Engineer: How does a small helical protein cover exposed aromatic rings while also suiting the charged side chains beside them? That is the problem at this site on a Sigma-70 family RNA polymerase sigma factor.

The target sequence: MASVTEEPEAGVDSLPIDVELISGITDDVLKMELSTSTREDIDFKTTRGIGFLRLLLAEELGANDDDDVMDLFHQAYKLLDLTSRPGRQTPSFTAFFFMREVANLTRRLMWVYVERNGGALQ

The starting minibinder, of 84 residues: GYEERMRALIREMMSEARPQLFEFIKKKKAENPGMTDEQYDALVNNSIGLLEDFMKMIFPPEFNDLIKELIDDLAADLKGRKNE

The two are predicted to dock like this:
């Protein structure tokens, strides 16, 4: 009853992270093979992965209180600062490993999010 | 500490890259049945050079020696598996 009542403004700007979606998408990336991947698919999945990575970096994950999380943030920001992101002239080989690293950092931050903000509630 | 966590991450990335590179090189060799040993070694060297450049780009330079060491080990492994 009360659980169906709409709460005003409580969660509007902090909608829950869709862990199942991110987990599935990043898992698909990490199953990709360098030898059979097209550059177009690599670029698409890199762009989408960066979006999820930025979403997780915006969450309160306790980086100031946890050296492991701070290191993950540093790695993620270094990767994103490589805007420097794969461009048209970047070899497909390099773009592939960039794509994988985006997925890896996204998954690691996703599990930090689950541990700190949501997993126990389910 | 920090150095231990970075070294662990570097080793993990290399471990994940190894099967990807092996399958890539194996496919390239299958596409060129007349590939000489020198051409195979060049393919390995070029591929691992790209991986080394990527690793050195995303990790602080104080880890360049470890990256080089792991890259050299990977190159030796891939060259030793040319008949697989």
């Amino acid at each position: 009853m009360a659980s169906v009542t709409e709460e005003p403004e409580a969660g509007v700007d902090s909608l829950p992270i869709d862990v199942e979606l991110i987990s599935g998408i990043t898992d698909d990336v990490l199953k990709m093979e360098l030898s059979t991947s097209t550059r177009e698919d690599i670029d698409f999945k890199t762009t989408r992965g960066i979006g999820f990575l930025r979403l997780l970096l915006a969450e309160e994950l306790g980086a100031n209180d946890d050296d492991d999380v701070m290191d993950l943030f540093h790695q993620a920001y270094k990767l994103l600062d490589l805007t420097s992101r794969p461009g048209r002239q970047t070899p497909s080989f390099t773009a592939f490993f960039f794509m994988r690293e985006v997925a890896n950092l996204t998954r690691r931050l996703m599990w930090v999010y689950v541990e700190r903000n949501g997993g126990a509630l389910q | 500490g920090y150095e231990e966590r970075m070294r662990a991450l570097i080793r993990e990335m290399m471990s994940e890259a190894r099967p990807q590179l092996f399958e890539f090189i194996k496919k390239k060799k299958a596409e060129n049945p007349g590939m000489t040993d020198e051409q195979y070694d060049a393919l390995v060297n070029n591929s691992i050079g790209l991986l080394e450049d990527f690793m050195k780009m995303i990790f602080p330079p104080e880890f360049n020696d470890l990256i080089k060491e792991l890259i050299d080990d990977l190159a030796a492994d891939l060259k030793g598996r040319k008949n697989e």

Analyst: Every structure and outcome here is a computed prediction, and none is measured. Each design is built on the best design so far and compared with it.

Engineer: Take K27T/F54Y. The binder's Lys27, in helix 1, hydrogen-bonds to the backbone of target Ser35, and Phe54, in helix 2, rests against target Thr94, Phe97 and Phe98. Might this design bind more poorly?

Analyst: Yes, poorer binding is expected, so the starting design stays. No reliable pose emerges, and neither replacement can be singled out.

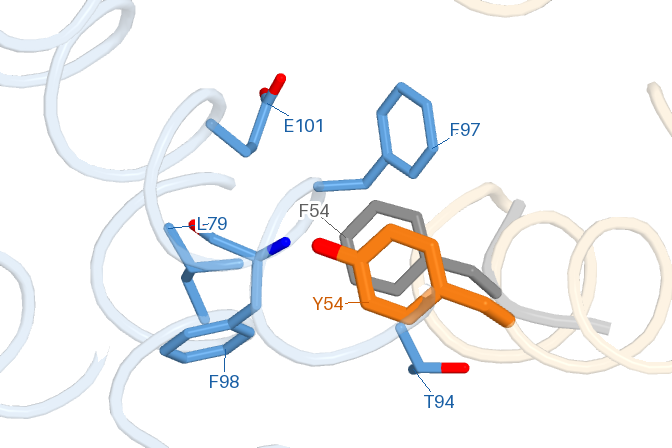
F54Y near target Thr94, Phe97 and Phe98, with the old side chain gray, the new one orange and target residues blue. Throughout, dashed lines are the polar contacts of just the one model drawn; only those that persist from model to model count as bonds in the text.

Engineer: In helix 1, Arg5 forms salt bridges with target Asp68 and Asp71, while Ile58 in helix 2 only grazes the target. Does R5Q/I58A leave binding unchanged?

Analyst: No, predicted binding drops sharply, and the pose is uncertain. Glutamine cannot form salt bridges, which may matter, but so may the smaller side chain at 58.

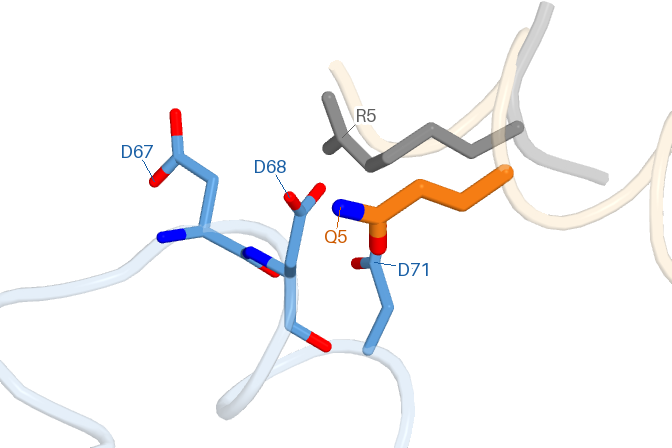
R5Q laid onto the earlier pose, beside target Asp67, Asp68 and Asp71.

Engineer: Gln20 in helix 1 hydrogen-bonds to the target backbone at Met32 and Leu34 and touches Phe96. Is complex formation favoured or disfavoured by Q20I?

Analyst: Strongly favoured in the prediction, so this becomes the best design so far. Ile20 nestles against target Leu34, Phe96, Phe97 and Arg100. In this background, nonpolar packing seems to outweigh the lost hydrogen bonds.

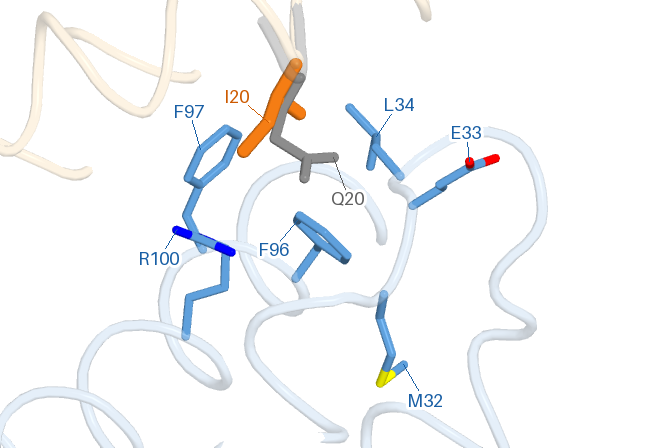
Q20I among target Met32, Leu34, Phe96, Phe97 and Arg100.

Engineer: The binder's Lys27 now leans on target Ser35. Might K27L bind more poorly?

Analyst: Yes, much poorer binding is expected. The complex has no dependable pose, so contacts cannot explain the loss.

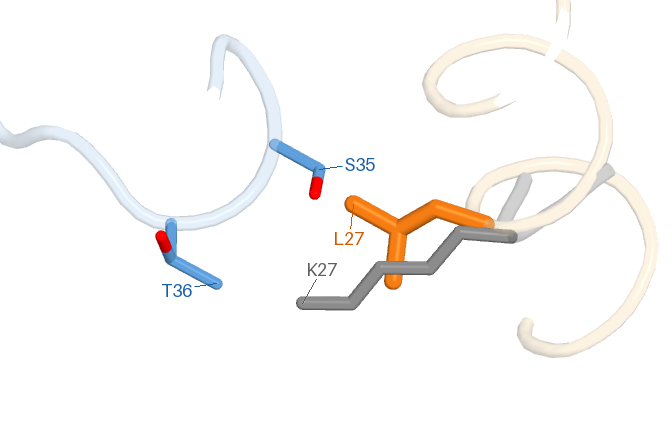
K27L laid onto the earlier pose, near target Ser35 and Thr36.

Engineer: The binder's Arg5 touches target Asp67 and pairs with Asp68 and Asp71, while Leu50 in helix 2 covers target Pro91 and Phe93. Does R5E/L50E leave binding unchanged?

Analyst: No, computed binding falls steeply, with no trustworthy pose. One glutamate could repel the aspartates and the other could resent a nonpolar neighbour, but their effects are not separated.

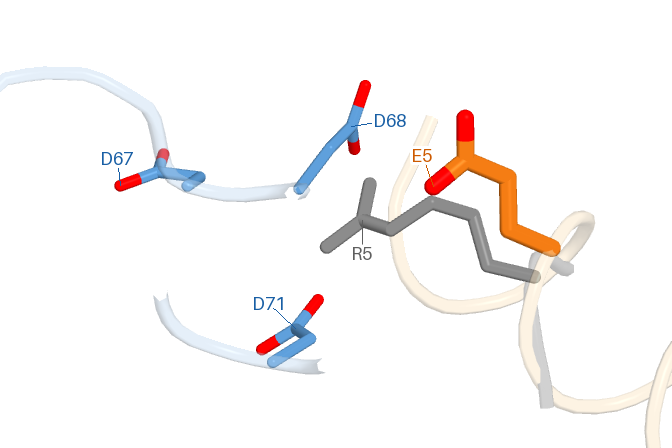
R5E beside target Asp67, Asp68 and Asp71.

Engineer: The binder's Ile58 meets target Glu101, and Phe59, in the following loop, meets target Gln75. Does I58V/F59V favour or disfavour the complex?

Analyst: It is predicted to disfavour it heavily. Val58 touches target Leu79 instead, Val59 makes no lasting contact, and binder Met6 leaves target Asp71. The two smaller side chains probably fill this region less well.

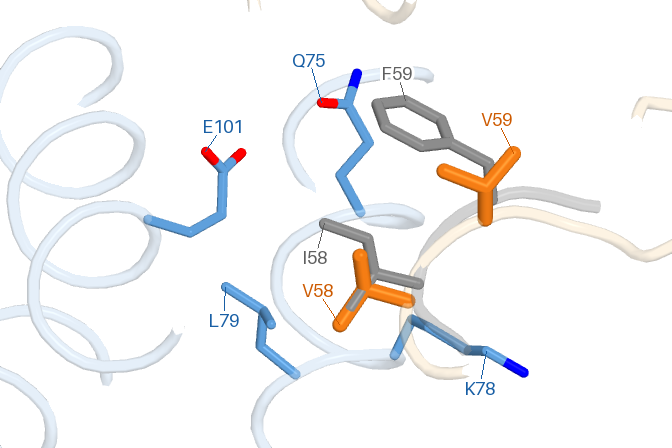
I58V/F59V with target Gln75, Lys78, Leu79 and Glu101.

Engineer: Leu51 in helix 2 lies against target Phe93 and Phe97. Might L51E weaken binding?

Analyst: Yes, far weaker binding is expected. The new contacts are uncertain, but burying a carboxylate against two aromatic rings would strip away its water without supplying a charged partner.

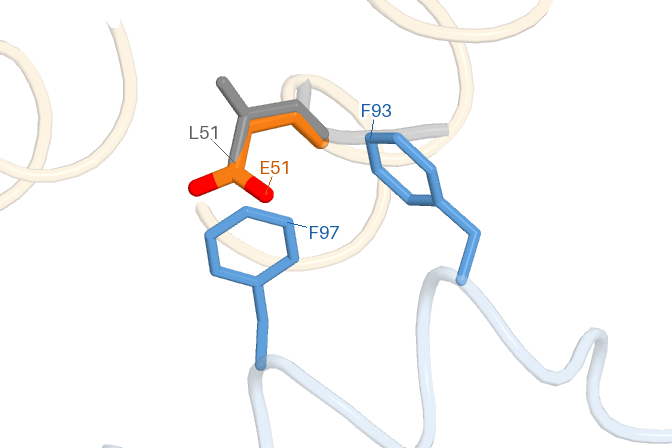
L51E laid onto the earlier pose, beside target Phe93 and Phe97.

Engineer: Tyr2 in helix 1 rests on target Asp71, and Ile48 in helix 2 has no persistent target contact. Does Y2S/I48V leave binding unchanged?

Analyst: No, predicted binding goes up, and both replacements carry forward. Ser2 hydrogen-bonds to Asp71, while Val48 stays out of steady contact. Binder Met6 loses Asp71, and binder Glu23 gains a hydrogen bond to target Ser35 but nears the like-charged Glu33. Serine's bond may help, though neither replacement is isolated.

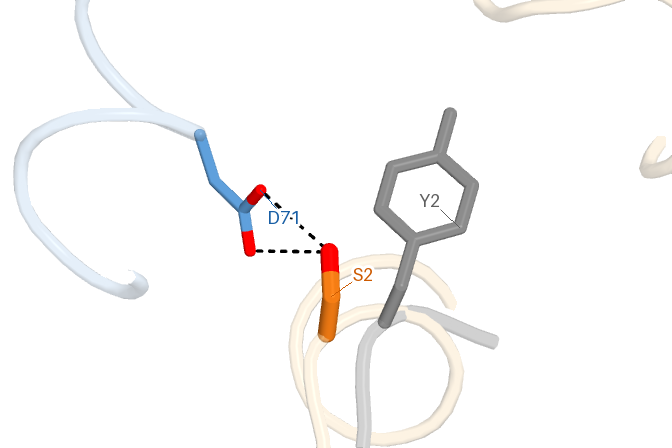
Y2S next to target Asp71.

Engineer: Met13 in helix 1 sits against target Glu101. Is complex formation favoured or disfavoured by M13R?

Analyst: Greatly favoured, as modelled, making this the best design so far. Arg13 lies along target Glu101 and Asn104 and forms a salt bridge with the glutamate. The backbone of binder Met57 also gains a hydrogen bond to target Lys78. Arginine likely preserves methionine's long reach while adding a complementary charge.

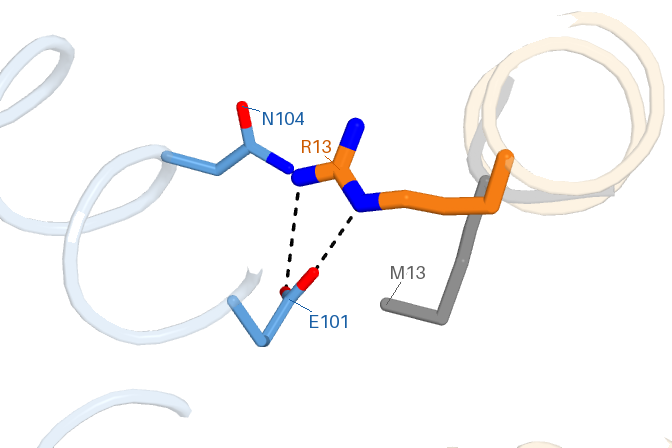
M13R with target Glu101 and Asn104.

Engineer: Glu23 in helix 1 now just brushes target Ser35. Might E23G bind more poorly?

Analyst: No, predicted binding is similar, and Glu23 stays. Gly23 also skims Ser35, though binder Phe24 loses target Phe93. The glutamate apparently contributes little.

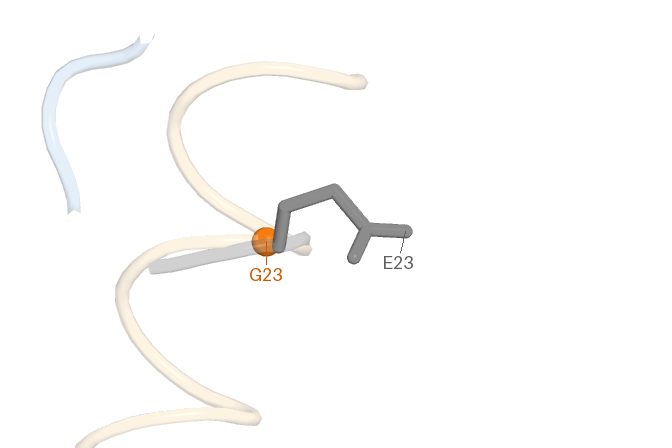
E23G, with no target residue close enough to draw.

Engineer: The binder's Lys27 still rests on target Ser35. Does K27A leave binding unchanged?

Analyst: Yes, it is about unchanged in the prediction, and the replacement is not adopted. Ala27 hardly reaches Ser35, so lysine's contact looks dispensable here, and losing it is unlikely to explain the leucine result.

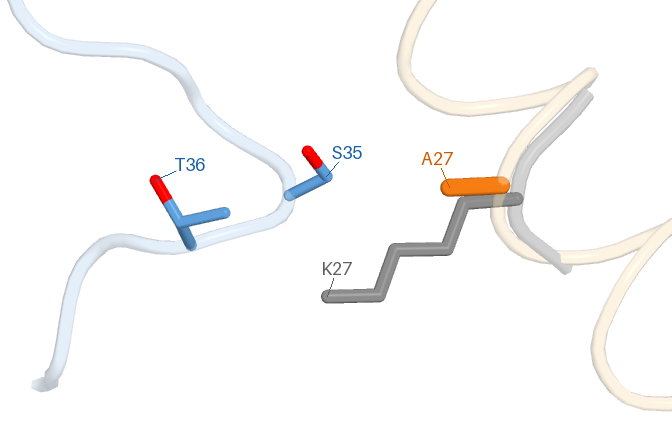
K27A near target Ser35 and Thr36.

Engineer: Leu9 in helix 1 makes only glancing contact with target Gln75 and Arg108. Is the complex favoured or disfavoured by L9Q?

Analyst: Neither, by the computed result, so Leu9 stays. Gln9 hydrogen-bonds to both residues, but binder Phe24 loses target Phe93, and binder Met57 its bond to target Lys78. Gains and losses may cancel.

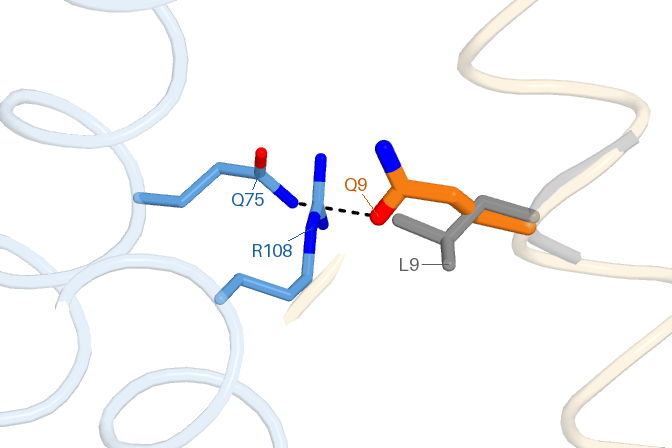
L9Q with target Gln75 and Arg108.

Engineer: Back at the binder's Lys27, against target Ser35, might K27Q bind more poorly?

Analyst: No, similar binding is expected, and lysine remains. Gln27 keeps the Ser35 contact, again suggesting that a positive charge is optional here.

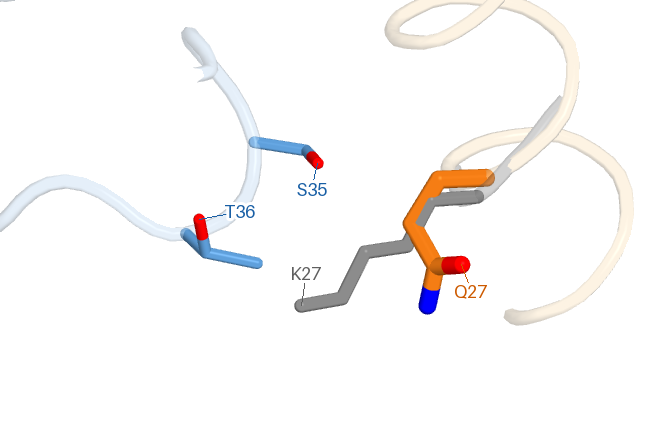
K27Q near target Ser35 and Thr36.

Engineer: The binder's Leu50 now rests on target Phe93. Does L50W leave binding unchanged?

Analyst: No, modelled binding goes far down. Yet Trp50 touches target Pro91 and Phe93, and binder Met57 gains target Ser84. These contacts do not explain the drop, though the large ring may be hard to accommodate.

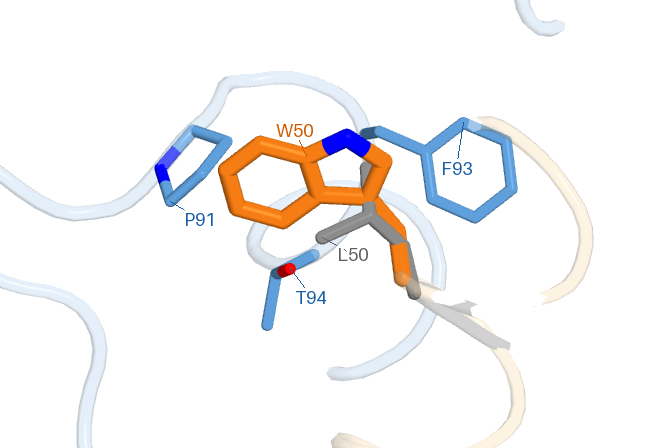
L50W beside target Pro91, Phe93 and Thr94.

Engineer: The binder's Ser2 hydrogen-bonds to target Asp71, and its Ile20 contacts target Leu34, Phe96, Phe97 and Arg100. Does restoring the starting residues with S2Y/I20Q favour or disfavour the complex?

Analyst: Neither, in the prediction, so Ser2 and Ile20 stay. Tyr2 leans on Asp71, while Gln20 regains its backbone hydrogen bonds and touches both phenylalanines. Binder Arg5 loses packing with target Asp68, and binder Met57 its bond to target Lys78. Isoleucine's earlier advantage may depend on context, perhaps mattering less once Arg13 is present.

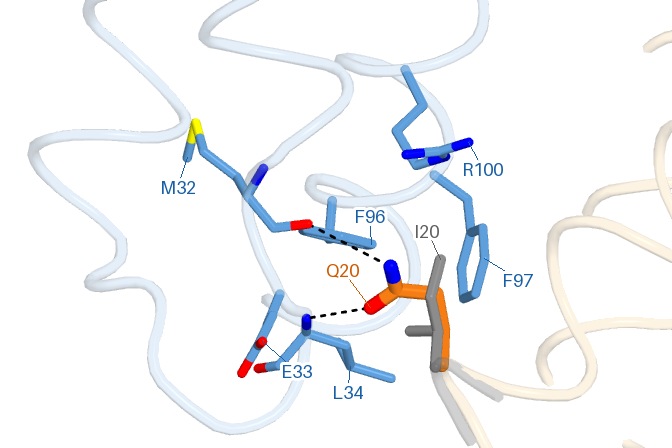
I20Q among target Met32, Leu34, Phe96 and Phe97.

Engineer: The binder's Ile58 lies against target Glu101. Might I58K bind more poorly?

Analyst: Yes, poorer binding is expected, although Lys58 forms a salt bridge with Glu101 and hydrogen-bonds to target Gln75 and, through its backbone, Lys78. Those bonds may not repay the cost of partly burying a charge, especially with binder Arg13 already pairing with Glu101.

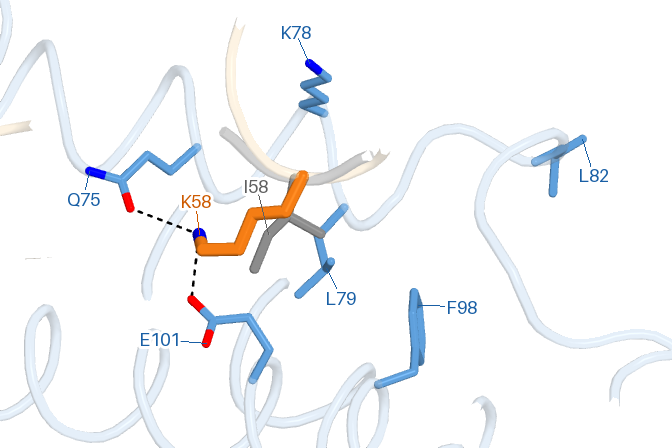
I58K with target Gln75, Lys78 and Glu101.

Engineer: Does L50K, replacing the binder leucine against target Phe93, leave binding unchanged?

Analyst: Yes, predicted binding is about the same, and Leu50 stays. Lys50 still touches Phe93, though binder Phe24 and Ser47 lose that ring and binder Met57 its bond to target Lys78. Lysine's flexible hydrocarbon stem may stand in for leucine while its charge reaches water.

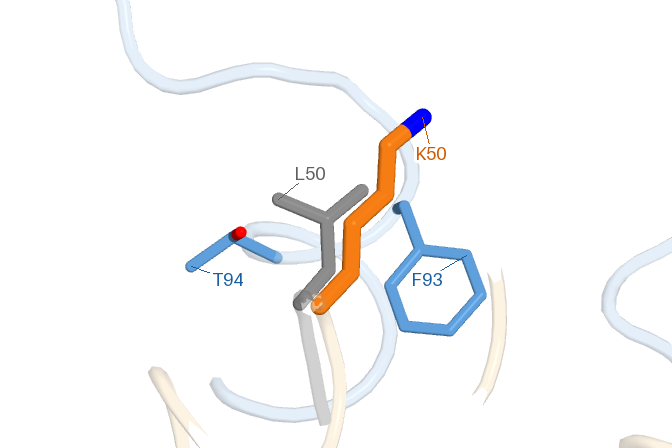
L50K beside target Phe93 and Thr94.

Engineer: Which design is best overall?

Analyst: The one carrying Y2S/M13R/Q20I/I48V, predicted to bind far better than the start, with a confidently modelled interface.

Its sequence: GSEERMRALIRERMSEARPILFEFIKKKKAENPGMTDEQYDALVNNSVGLLEDFMKMIFPPEFNDLIKELIDDLAADLKGRKNE

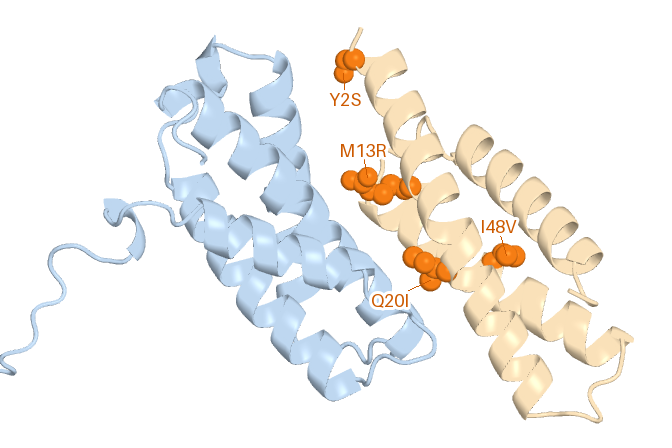
The whole final complex, with the target pale blue, the binder pale orange and side chains that differ from the start as orange spheres.

Engineer: What does this target want from a binder?

Analyst: The predictions favour a nonpolar face, made of binder Ala17, Ile20, Leu21, Phe24, Leu50, Leu51, Phe54 and Met57, over target Phe93, Phe96, Phe97 and Phe98. Around it they favour complementary charges: binder Arg5 with target Asp68 and Asp71, binder Arg13 with target Glu101, and binder Glu16 with target Arg100. Arg13 and Ile20 have the clearest individual support, though isoleucine's benefit seems conditional, and several other positions are judged from contacts alone.

Binder positions 9, 23 and 27 allow some variation, and 50 accepts lysine. The predictions argue against glutamate at 51, tryptophan at 50, leucine at 27 and lysine at 58. Paired replacements also caution against removing the positive charge at 5 or shrinking 58 and 59. Extra contacts alone do not ensure better predicted binding.